The binder covered a patch of helices and loops on an aminomethyltransferase folate-binding domain-containing protein from Actinomycetota. This surface mixed nonpolar side chains with charged ones, among them several arginines. The starting design was an 84-residue helical minibinder. All structures and binding effects described here were computed, and none was measured.

Target sequence: MDVAARPRAFVRVAGPDARDYLQRMVSNDVDVLAVGASCPALLLTAKARLIAPVVVWRRGEDDYLLFTEPELGDAVRTQLTRMRLRAQCEIEAEEHESALVFGGEGVATDFPGAVEVLDAGLEPTLDEEELELRRIEAGVPRWGRELDERVLPAEAGLDETHISFTKGCYPGQEPVARLHYRGHVNRKLRVVELDDDATVERVTSTARRPDGTVVALAYVRT

Starting binder sequence: MSEEEEELKFKARFLFDMLLKKAARPAKSSEEAEAIFEAFGELAAESPLFEEFALQYAKNHGYPVSKLERAFERARRRHHHHHH

Predicted structure:
């Protein structure tokens, strides 16, 4: 069992309208979550600009905890608060310690082969460099490297994991659906091996393996 | 259409969807409905574009507009008093 420290920001959404409110605000299907279940999702602007990738965890019947990247917590909280209107739910930041655990039990998350475990005081067995190698090899995008507000979800592969194309309305749905059903992207995030012969338009992250080879995340023309 | 305009359309749709859910549960609904109409009025007072979108949406979906118009009128009166 490998353990890595992975700080997150957390936003609670709780109350009688929490489920319905989150279903209307995020790109994935929250209505199907049983208590204890989670899914990845996107918070988008009305024109489908990326605000934040999140993990939505249904912690209780009317109690949801959203996990996001540490620098995005305030953006998530602010967006959910200002769009709440008269939905009967409370929206508050929470503070938690978080670790990624490989081969254990925890909250299902946006990192293949790992779960998130909160407030357990686990000692890391992986350092930052080792985790970064795993992230890049798994193709997991990161805010400030692969993702910013200008990246289309489909360019980063988030449409495959973070978006339901069969759910009801959420902000940004129309451009996202149009691209999915009637369009295509001109570039796509890929895991690549770097060498002298590789032609890659935009490298966003790199890591060196123990054998000296270099793996990268890069946007490649399609 | 700008981000602001698309967002106002989403807010109008969201408030109408909340009214529809309230109509499906009438025993709990009078105070909730008034709160929703108050929210319509507040947004319309801040943005004439919101009022336009809300009235157009109501017209397109056959919703009676009289309660909306009263909420808009009440909010305009409050808006004037608070800014003077």
């Amino acid at each position: 069992m490998d353990v890595a420290a992975r700080p997150r920001a957390f936003v609670r959404v709780a109350g009688p309208d929490a489920r319905d409110y989150l279903q209307r605000m995020v790109s994935n299907d929250v209505d199907v979550l049983a208590v204890g279940a989670s899914c990845p999702a996107l918070l988008l602007t009305a024109k489908a600009r990326l605000i934040a990738p999140v993990v939505v965890w249904r912690r209780g019947e009317d109690d949801y905890l959203l996990f996001t990247e540490p620098e995005l917590g305030d953006a998530v909280r602010t967006q959910l608060t200002r769009m709440r209107l008269r939905a009967q739910c409370e929206i508050e930041a929470e503070e938690h310690e978080s670790a990624l655990v490989f081969g254990g039990e925890g909250v299902a998350t946006d990192f293949p082969g790992a779960v998130e475990v909160l407030d357990a005081g686990l000692e890391p067995t992986l350092d930052e460099e080792e985790l970064e190698l795993r992230r890049i090899e798994a193709g997991v995008p990161r805010w400030g490297r692969e993702l910013d507000e200008r990246v289309l979800p489909a360019e980063a592969g988030l449409d495959e994991t973070h978006i339901s194309f069969t759910k009801g309305c959420y902000p940004g749905q129309e451009p996202v659906a149009r691209l999915h059903y009637r369009g295509h992207v001109n570039r796509k995030l890929r895991v690549v091996e770097l060498d002298d012969d590789a032609t890659v338009e935009r490298v966003t992250s790199t890591a060196r393996r123990p054998d000296g080879t270099v793996v990268a995340l890069a946007y490649v023309r399609t | 259409m700008s981000e602001e305009e698309e967002e106002l359309k989403f807010k109008a749709r969201f408030l109408f969807d909340m009214l529809l859910k309230k109509a499906a549960r009438p025993a709990k609904s009078s105070e909730e409905a008034e709160a929703i109409f108050e929210a319509f009025g507040e947004l319309a007072a801040e943005s004439p574009l919101f009022e336009e979108f809300a009235l157009q949406y109501a017209k397109n979906h056959g919703y009676p507009v009289s309660k909306l118009e009263r909420a808009f009128e009440r909010a305009r009166r409050r808006h004037h008093h608070h800014h003077h």

The binder's first helix ran from target Thr45 and Lys47, across Met83 and Leu85, to Asp20, while its second helix met target Arg86. Each mutant was built on and compared with the baseline, the best design up to that point. Below, residues belong to the binder unless assigned to the target.

## Mutant 1

Changing Glu3 to Thr, Ala35 to Tyr and Leu43 to Asn gave a large predicted loss. Glu3, early in the first helix, had hydrogen-bonded to target Thr45 and the backbone of target Ala46 and Lys47, which a shorter threonine might not reach. In the second helix, the Ala35 backbone had bonded to target Arg86, and Leu43 had grazed target Leu85. No reliable complex emerged, so the new contacts were unknown.

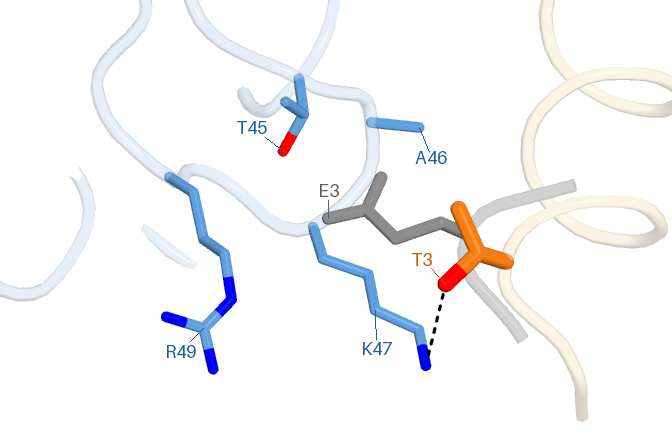
Glu3 to Thr near target Thr45, Ala46, Lys47 and Arg49, with the old side chain gray, the new one orange and target residues blue. Dashes in these pictures mark polar contacts in a single prediction; the discussion ignores those that don't recur across predictions.

## Mutant 2

With Glu7 to Gln and Glu42 to Ser, the design was expected to be a much weaker binder. The glutamates had formed salt bridges with target Arg82 and Arg86, respectively. Neutral replacements could not supply that charge pairing, which may explain why the binder could not be placed with confidence.

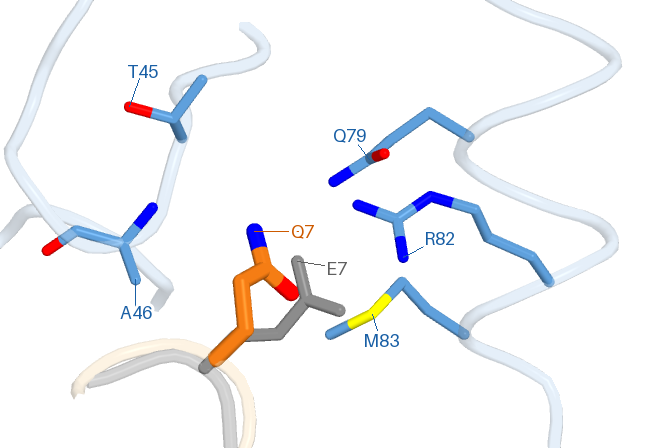
Glu7 to Gln, laid onto the earlier design's pose, near target Arg82 and Met83.

## Mutant 3

Glu31 to Lys and Ala35 to Asp, both in the second helix, produced a predicted gain. Position 31 had no lasting target contact before or after. Where alanine had offered a backbone hydrogen bond, Asp35 packed against target Arg86 and formed a salt bridge with it. That pairing was the likelier cause, although it was not tested alone. This mutant became the baseline.

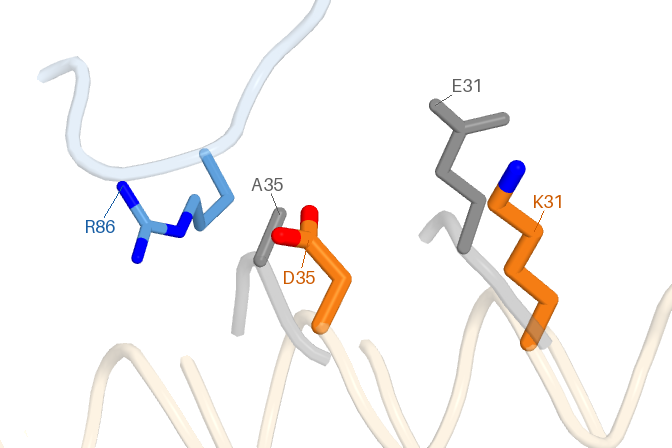
Ala35 to Asp and Glu31 to Lys, with target Arg86.

## Mutant 4

The combination of Ala33 to Ile, Ile36 to Val and Ala75 to Gly was expected to be a stronger binder. None of these positions, in the second and fourth helices, steadily touched the target in either form. Binder Asp17 stopped packing against target Arg24 but kept its salt bridge. The contacts did not explain the gain, though altered packing within the binder might. These changes were carried into the new baseline.

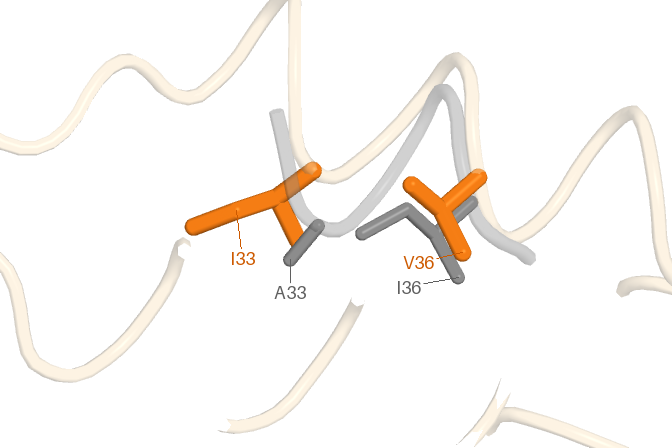
Ala33 to Ile and Ile36 to Val, with no target residue close enough to draw.

## Mutant 5

A large predicted loss followed Met1 to Gln, Ala39 to Asp and Leu43 to Arg. Position 1 kept its backbone bond to target Lys47, and position 43 still skimmed target Leu85. Asp39 lay against target Arg86 as alanine had, without gaining a salt bridge. Glu6 came near target Glu174, a possible repulsion, but the contacts hardly accounted for so large an effect.

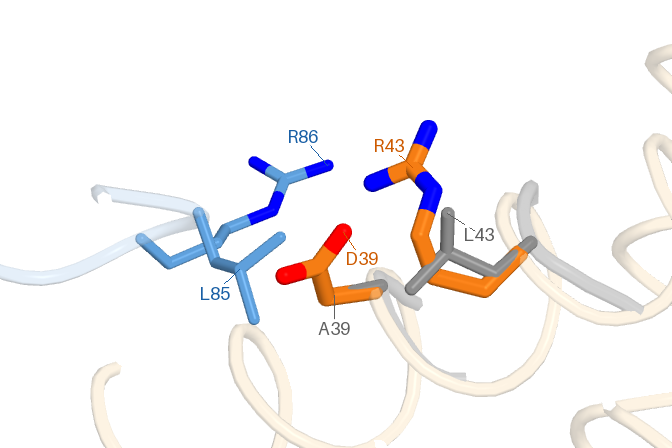
Ala39 to Asp and Leu43 to Arg beside target Leu85 and Arg86.

## Mutant 6

Glu3 to Arg, Glu7 to Lys and Arg13 to Met made for a much weaker expected binder. No dependable pose was found. Arg13 had only brushed target Arg24, whereas the glutamates had engaged target Lys47 and Arg82. Reversing their charges probably set positive groups against an already positive surface.

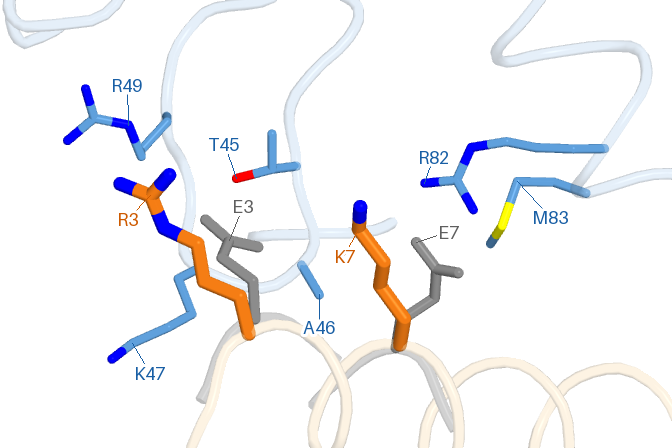
Glu3 to Arg and Glu7 to Lys, laid onto the earlier design's pose, near target Lys47, Arg49 and Arg82.

## Mutant 7

Met18 to Phe with Glu42 to Phe brought a predicted loss. Met18, in the first helix, had rested on target Arg86 and Ala87; the ring instead met target Asp17, Asp20 and Ala87. Phe42 made no steady contact, and Asp35 and Phe10 each lost some packing. Glu38 took up a salt bridge to target Arg86, apparently without making up for these losses.

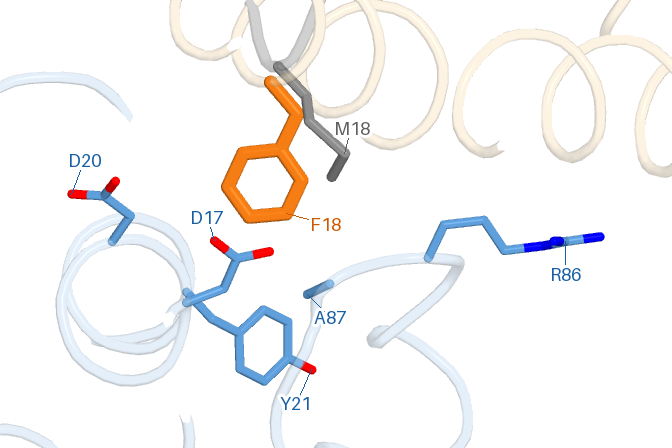
Met18 to Phe near target Asp17, Asp20, Arg86 and Ala87.

## Mutant 8

For Glu6 to Lys and Met18 to Arg, the predicted loss was large. Glu6 had packed against target Ala46 and Lys47, and Met18 against target Arg86 and Ala87. Both changes thus put positive charge near basic residues, a plausible penalty, though the modelled complex was too uncertain to show it.

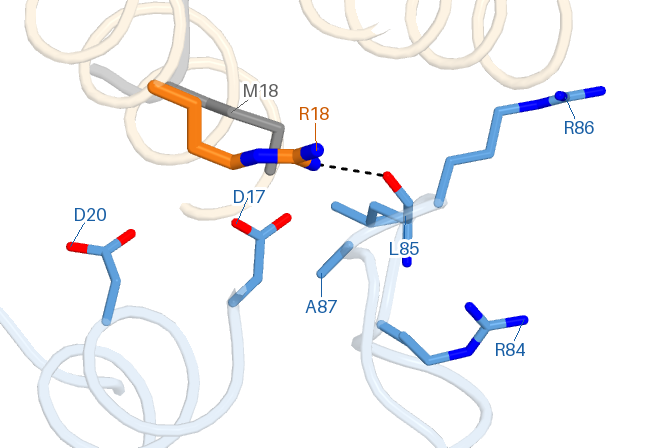
Met18 to Arg near target Leu85, Arg86 and Ala87.

## Mutant 9

The mutant carrying Glu3 to Gln and Leu15 to Gly was expected to be a far weaker binder. Gln3 still touched target Thr45 but made none of the glutamate's hydrogen bonds, suggesting that similar length was not enough. Gly15 gave up leucine's packing on target Leu85 and may have loosened the first helix. Glu6 and Lys11 also lost packing.

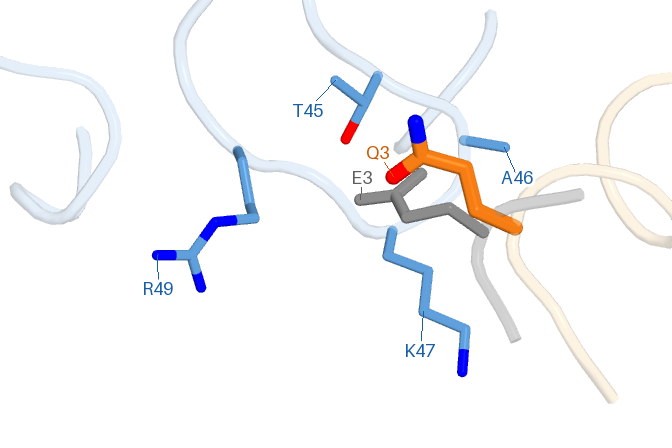
Glu3 to Gln beside target Thr45, Ala46 and Lys47.

## Mutant 10

Lys11 to Pro, Arg13 to Lys and Asp17 to Pro led to a large predicted loss. Lys11 had packed on target Met83 and Leu85 despite the like charge of target Arg82 nearby. Binder Asp17 had paired with target Arg24, which Arg13 only grazed. Proline lacks the backbone hydrogen that a helix needs, so distortion of the first helix could explain the absence of a credible pose.

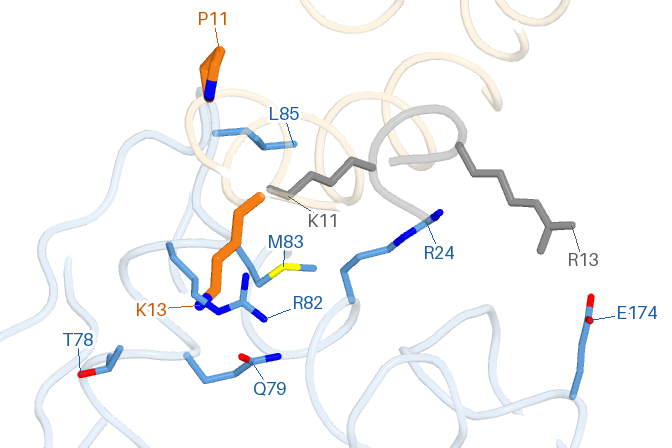
Lys11 to Pro and Arg13 to Lys, laid onto the earlier design's pose, near target Arg24, Arg82, Met83 and Leu85.

## Mutant 11

Changing Glu3 to Asp and Phe10 to Val yielded a predicted loss. Asp3 formed a salt bridge with target Arg49 and still touched target Lys47, but the original hydrogen bonds were gone. Phe10 had spanned target Arg24, Met25, Met83, Tyr170 and Pro171, of which valine reached only Met83 and Pro171. Phe14 shifted toward the vacated surface and left target Tyr21, while binder Asp17 lost its salt bridge. The shorter side chains seemed to fit less fully.

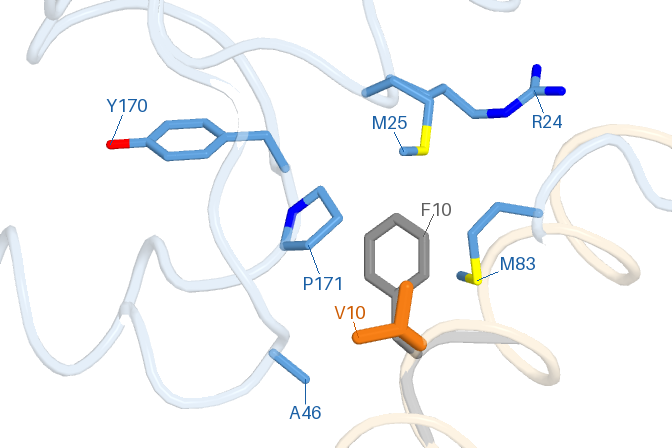
Phe10 to Val among target Arg24, Met25, Met83, Tyr170 and Pro171.

## Mutant 12

With Met1 to Ile, Glu6 to Tyr and Arg13 to Lys, a weaker binder was expected. Positions 1 and 6 kept their contacts with the loop around target Lys47, and Lys13 packed on target Cys169. Farther away, Asp35 lost both its packing and its salt bridge with target Arg86. That may have contributed, although the link to these changes was unclear.

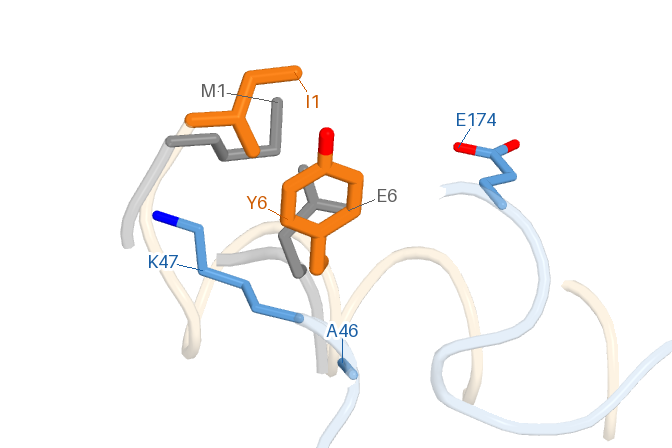
Glu6 to Tyr and Met1 to Ile near target Ala46, Lys47 and Glu174.

## Mutant 13

Met1 to Leu, Ser2 to Phe and Phe14 to Asp together caused a large predicted loss. Phe14 had covered target Tyr21, Arg24 and Leu85. Aspartate gained a salt bridge with that arginine but left the other residues, probably a poor trade on a partly nonpolar surface. Phe2, like serine, scarcely met target Lys47, and both position 1 and Glu3 lost hydrogen bonds to that loop.

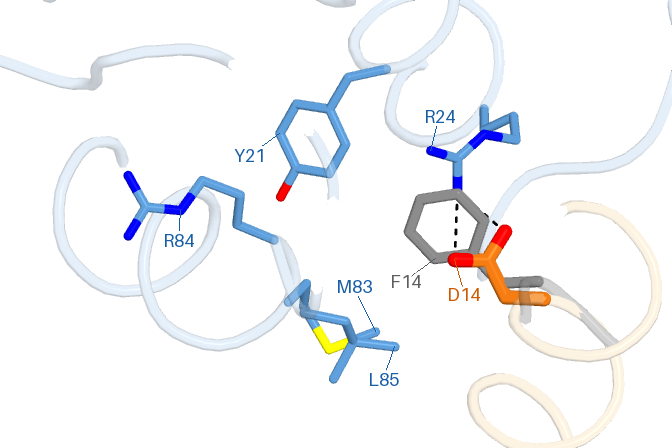
Phe14 to Asp near target Tyr21, Arg24 and Leu85.

## Mutant 14

A predicted loss accompanied Phe10 to Gln and Arg13 to Ala. Position 13 remained marginal to the interface. Gln10 touched only target Ala46 and Pro171, abandoning most of the ring's former surface, including target Met25, Met83 and Tyr170. Reduced nonpolar packing was the likelier cause, despite a new salt bridge from Glu38 to target Arg86.

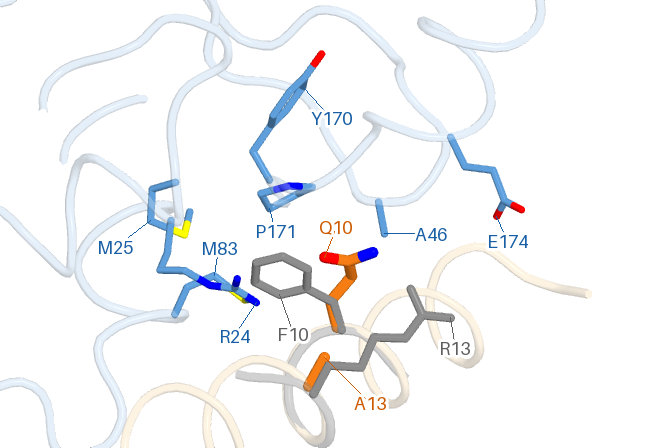
Phe10 to Gln and Arg13 to Ala near target Arg24, Ala46, Met83 and Pro171.

## Mutant 15

Glu6 to Val, Phe10 to Leu and Phe14 to Ile were expected to make a much weaker binder. Val6 preserved the glutamate's packing, but Leu10 retained only target Met83 and Pro171, and Ile14 only target Leu85. Binder Asp17 lost its salt bridge, and Lys21 approached the like-charged target Arg24. Nonpolar character alone seemed unable to replace the breadth of the rings.

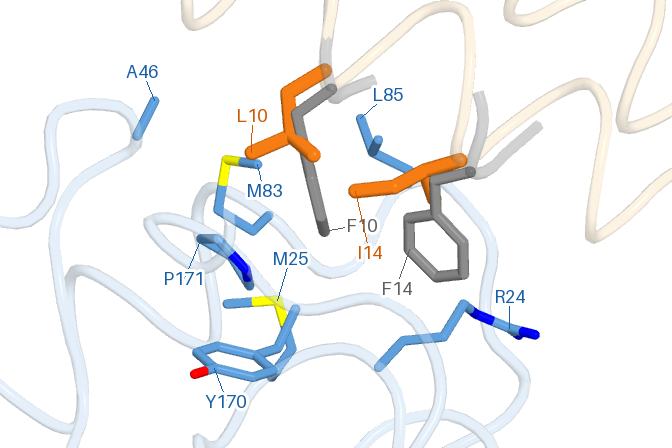
Phe10 to Leu and Phe14 to Ile near target Arg24, Met83, Leu85 and Pro171.

## Mutant 16

The predicted loss from Glu6 to Ser, Phe14 to His and Lys22 to His was large. Ser6 and His14 kept their predecessors' packing partners. His22 lost the lysine's salt bridge to target Asp17, but Lys21 formed one instead. The contacts therefore explained little, although the more polar histidine ring may have suited target Tyr21 and Leu85 poorly.

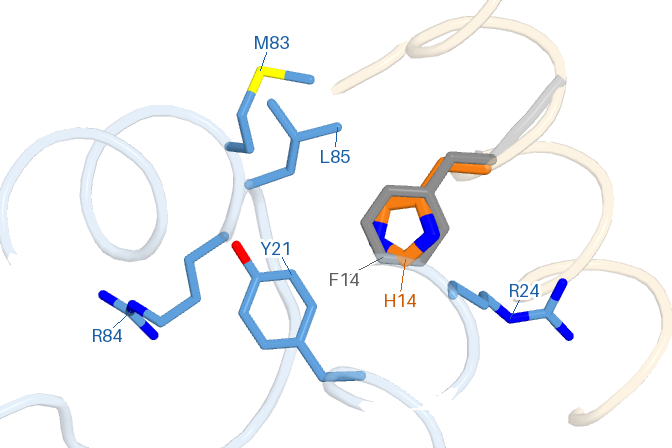
Phe14 to His near target Tyr21, Arg24 and Leu85.

## Mutant 17

After Glu6 to Arg, Glu38 to His and Glu42 to Gly, the design was expected to be a far weaker binder. Arg6 added a salt bridge to target Glu174, and His38 hydrogen-bonded to target Arg86, which Glu38 had only brushed. However, positions 42 and 35 both lost their salt bridges to that arginine, and Met1 and Glu3 lost hydrogen bonds to target Lys47. These losses apparently outweighed the new contacts.

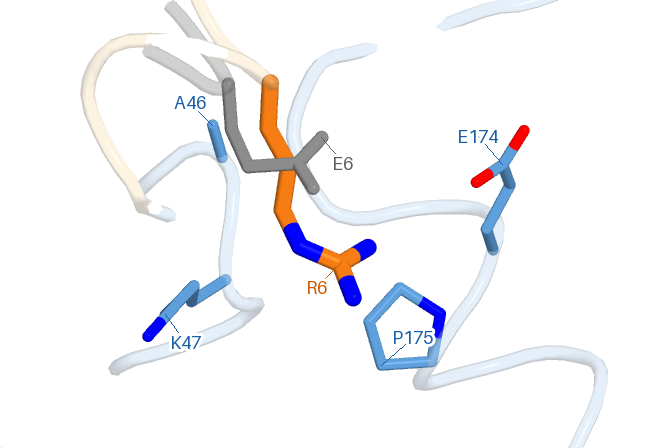
Glu6 to Arg near target Ala46, Lys47 and Glu174.

## Mutant 18

Met1 to Leu, Leu15 to Val and Asp35 to Gln resulted in a large predicted loss. The binder could not be reliably positioned. Met1 had bonded to target Lys47 through its backbone. Valine, shorter and less suited to helices, may have weakened Leu15's packing on target Leu85, and glutamine removed a charge that had paired with target Arg86.

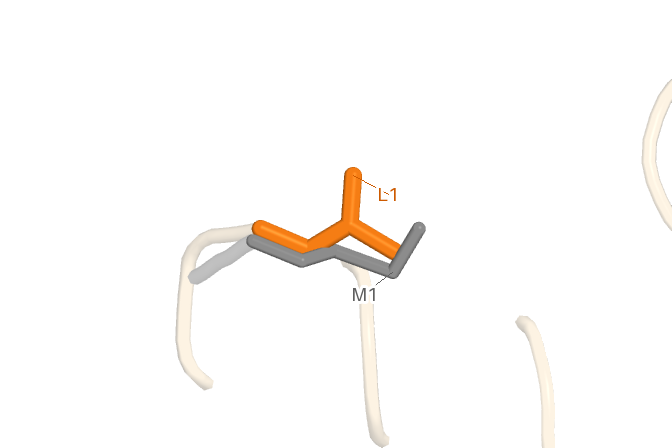
Met1 to Leu, with no target residue close enough to draw.

## What the predictions favored

The best design was mutant 4, which carried Glu31 to Lys, Ala33 to Ile, Ala35 to Asp, Ile36 to Val and Ala75 to Gly. It was expected to be a much stronger binder than the starting design, and its interface was modelled with confidence.

Final binder sequence: MSEEEEELKFKARFLFDMLLKKAARPAKSSKEIEDVFEAFGELAAESPLFEEFALQYAKNHGYPVSKLERAFERGRRRHHHHHH

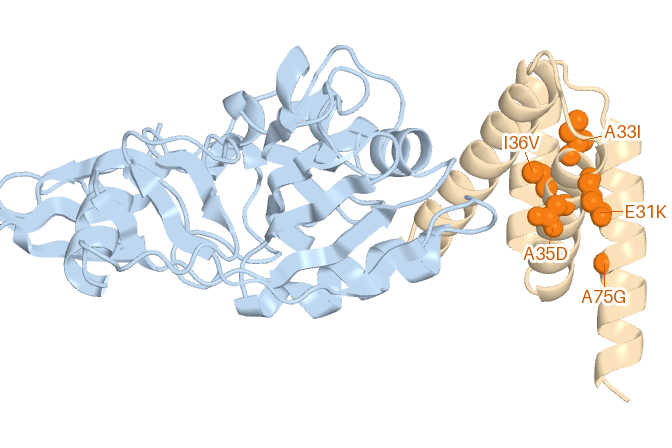
The final complex, with the target pale blue, the binder pale orange and side chains that differ from the start as orange spheres.

Every mutant combined changes, so preferences at individual positions remained inferences. At the centre, the predictions favored broad aromatic side chains: Phe10 against target Met25, Met83, Tyr170 and Pro171, and Phe14 against target Tyr21, Arg24 and Leu85. Leu15 and Met18 extended this packing along the target loop from Leu85 to Ala87.

Around the centre, they favored acidic residues. Glu3 hydrogen-bonded to the target loop from Thr45 to Lys47, Glu7 paired with target Arg82, binder Asp17 with target Arg24, and Asp35 and Glu42 with target Arg86. Positive charge had a place at one edge, where Lys21 met target Asp20, and Lys22 and Arg25 met target Asp17.

The predictions weighed against smaller or more polar residues at positions 10 and 14, against shortening Glu3 or replacing Glu6, and against proline or glycine in the first helix. They also disfavored neutralizing or reversing the acids that faced the target's basic residues, and a new salt bridge did not rescue mutants that had given up established packing or hydrogen bonds.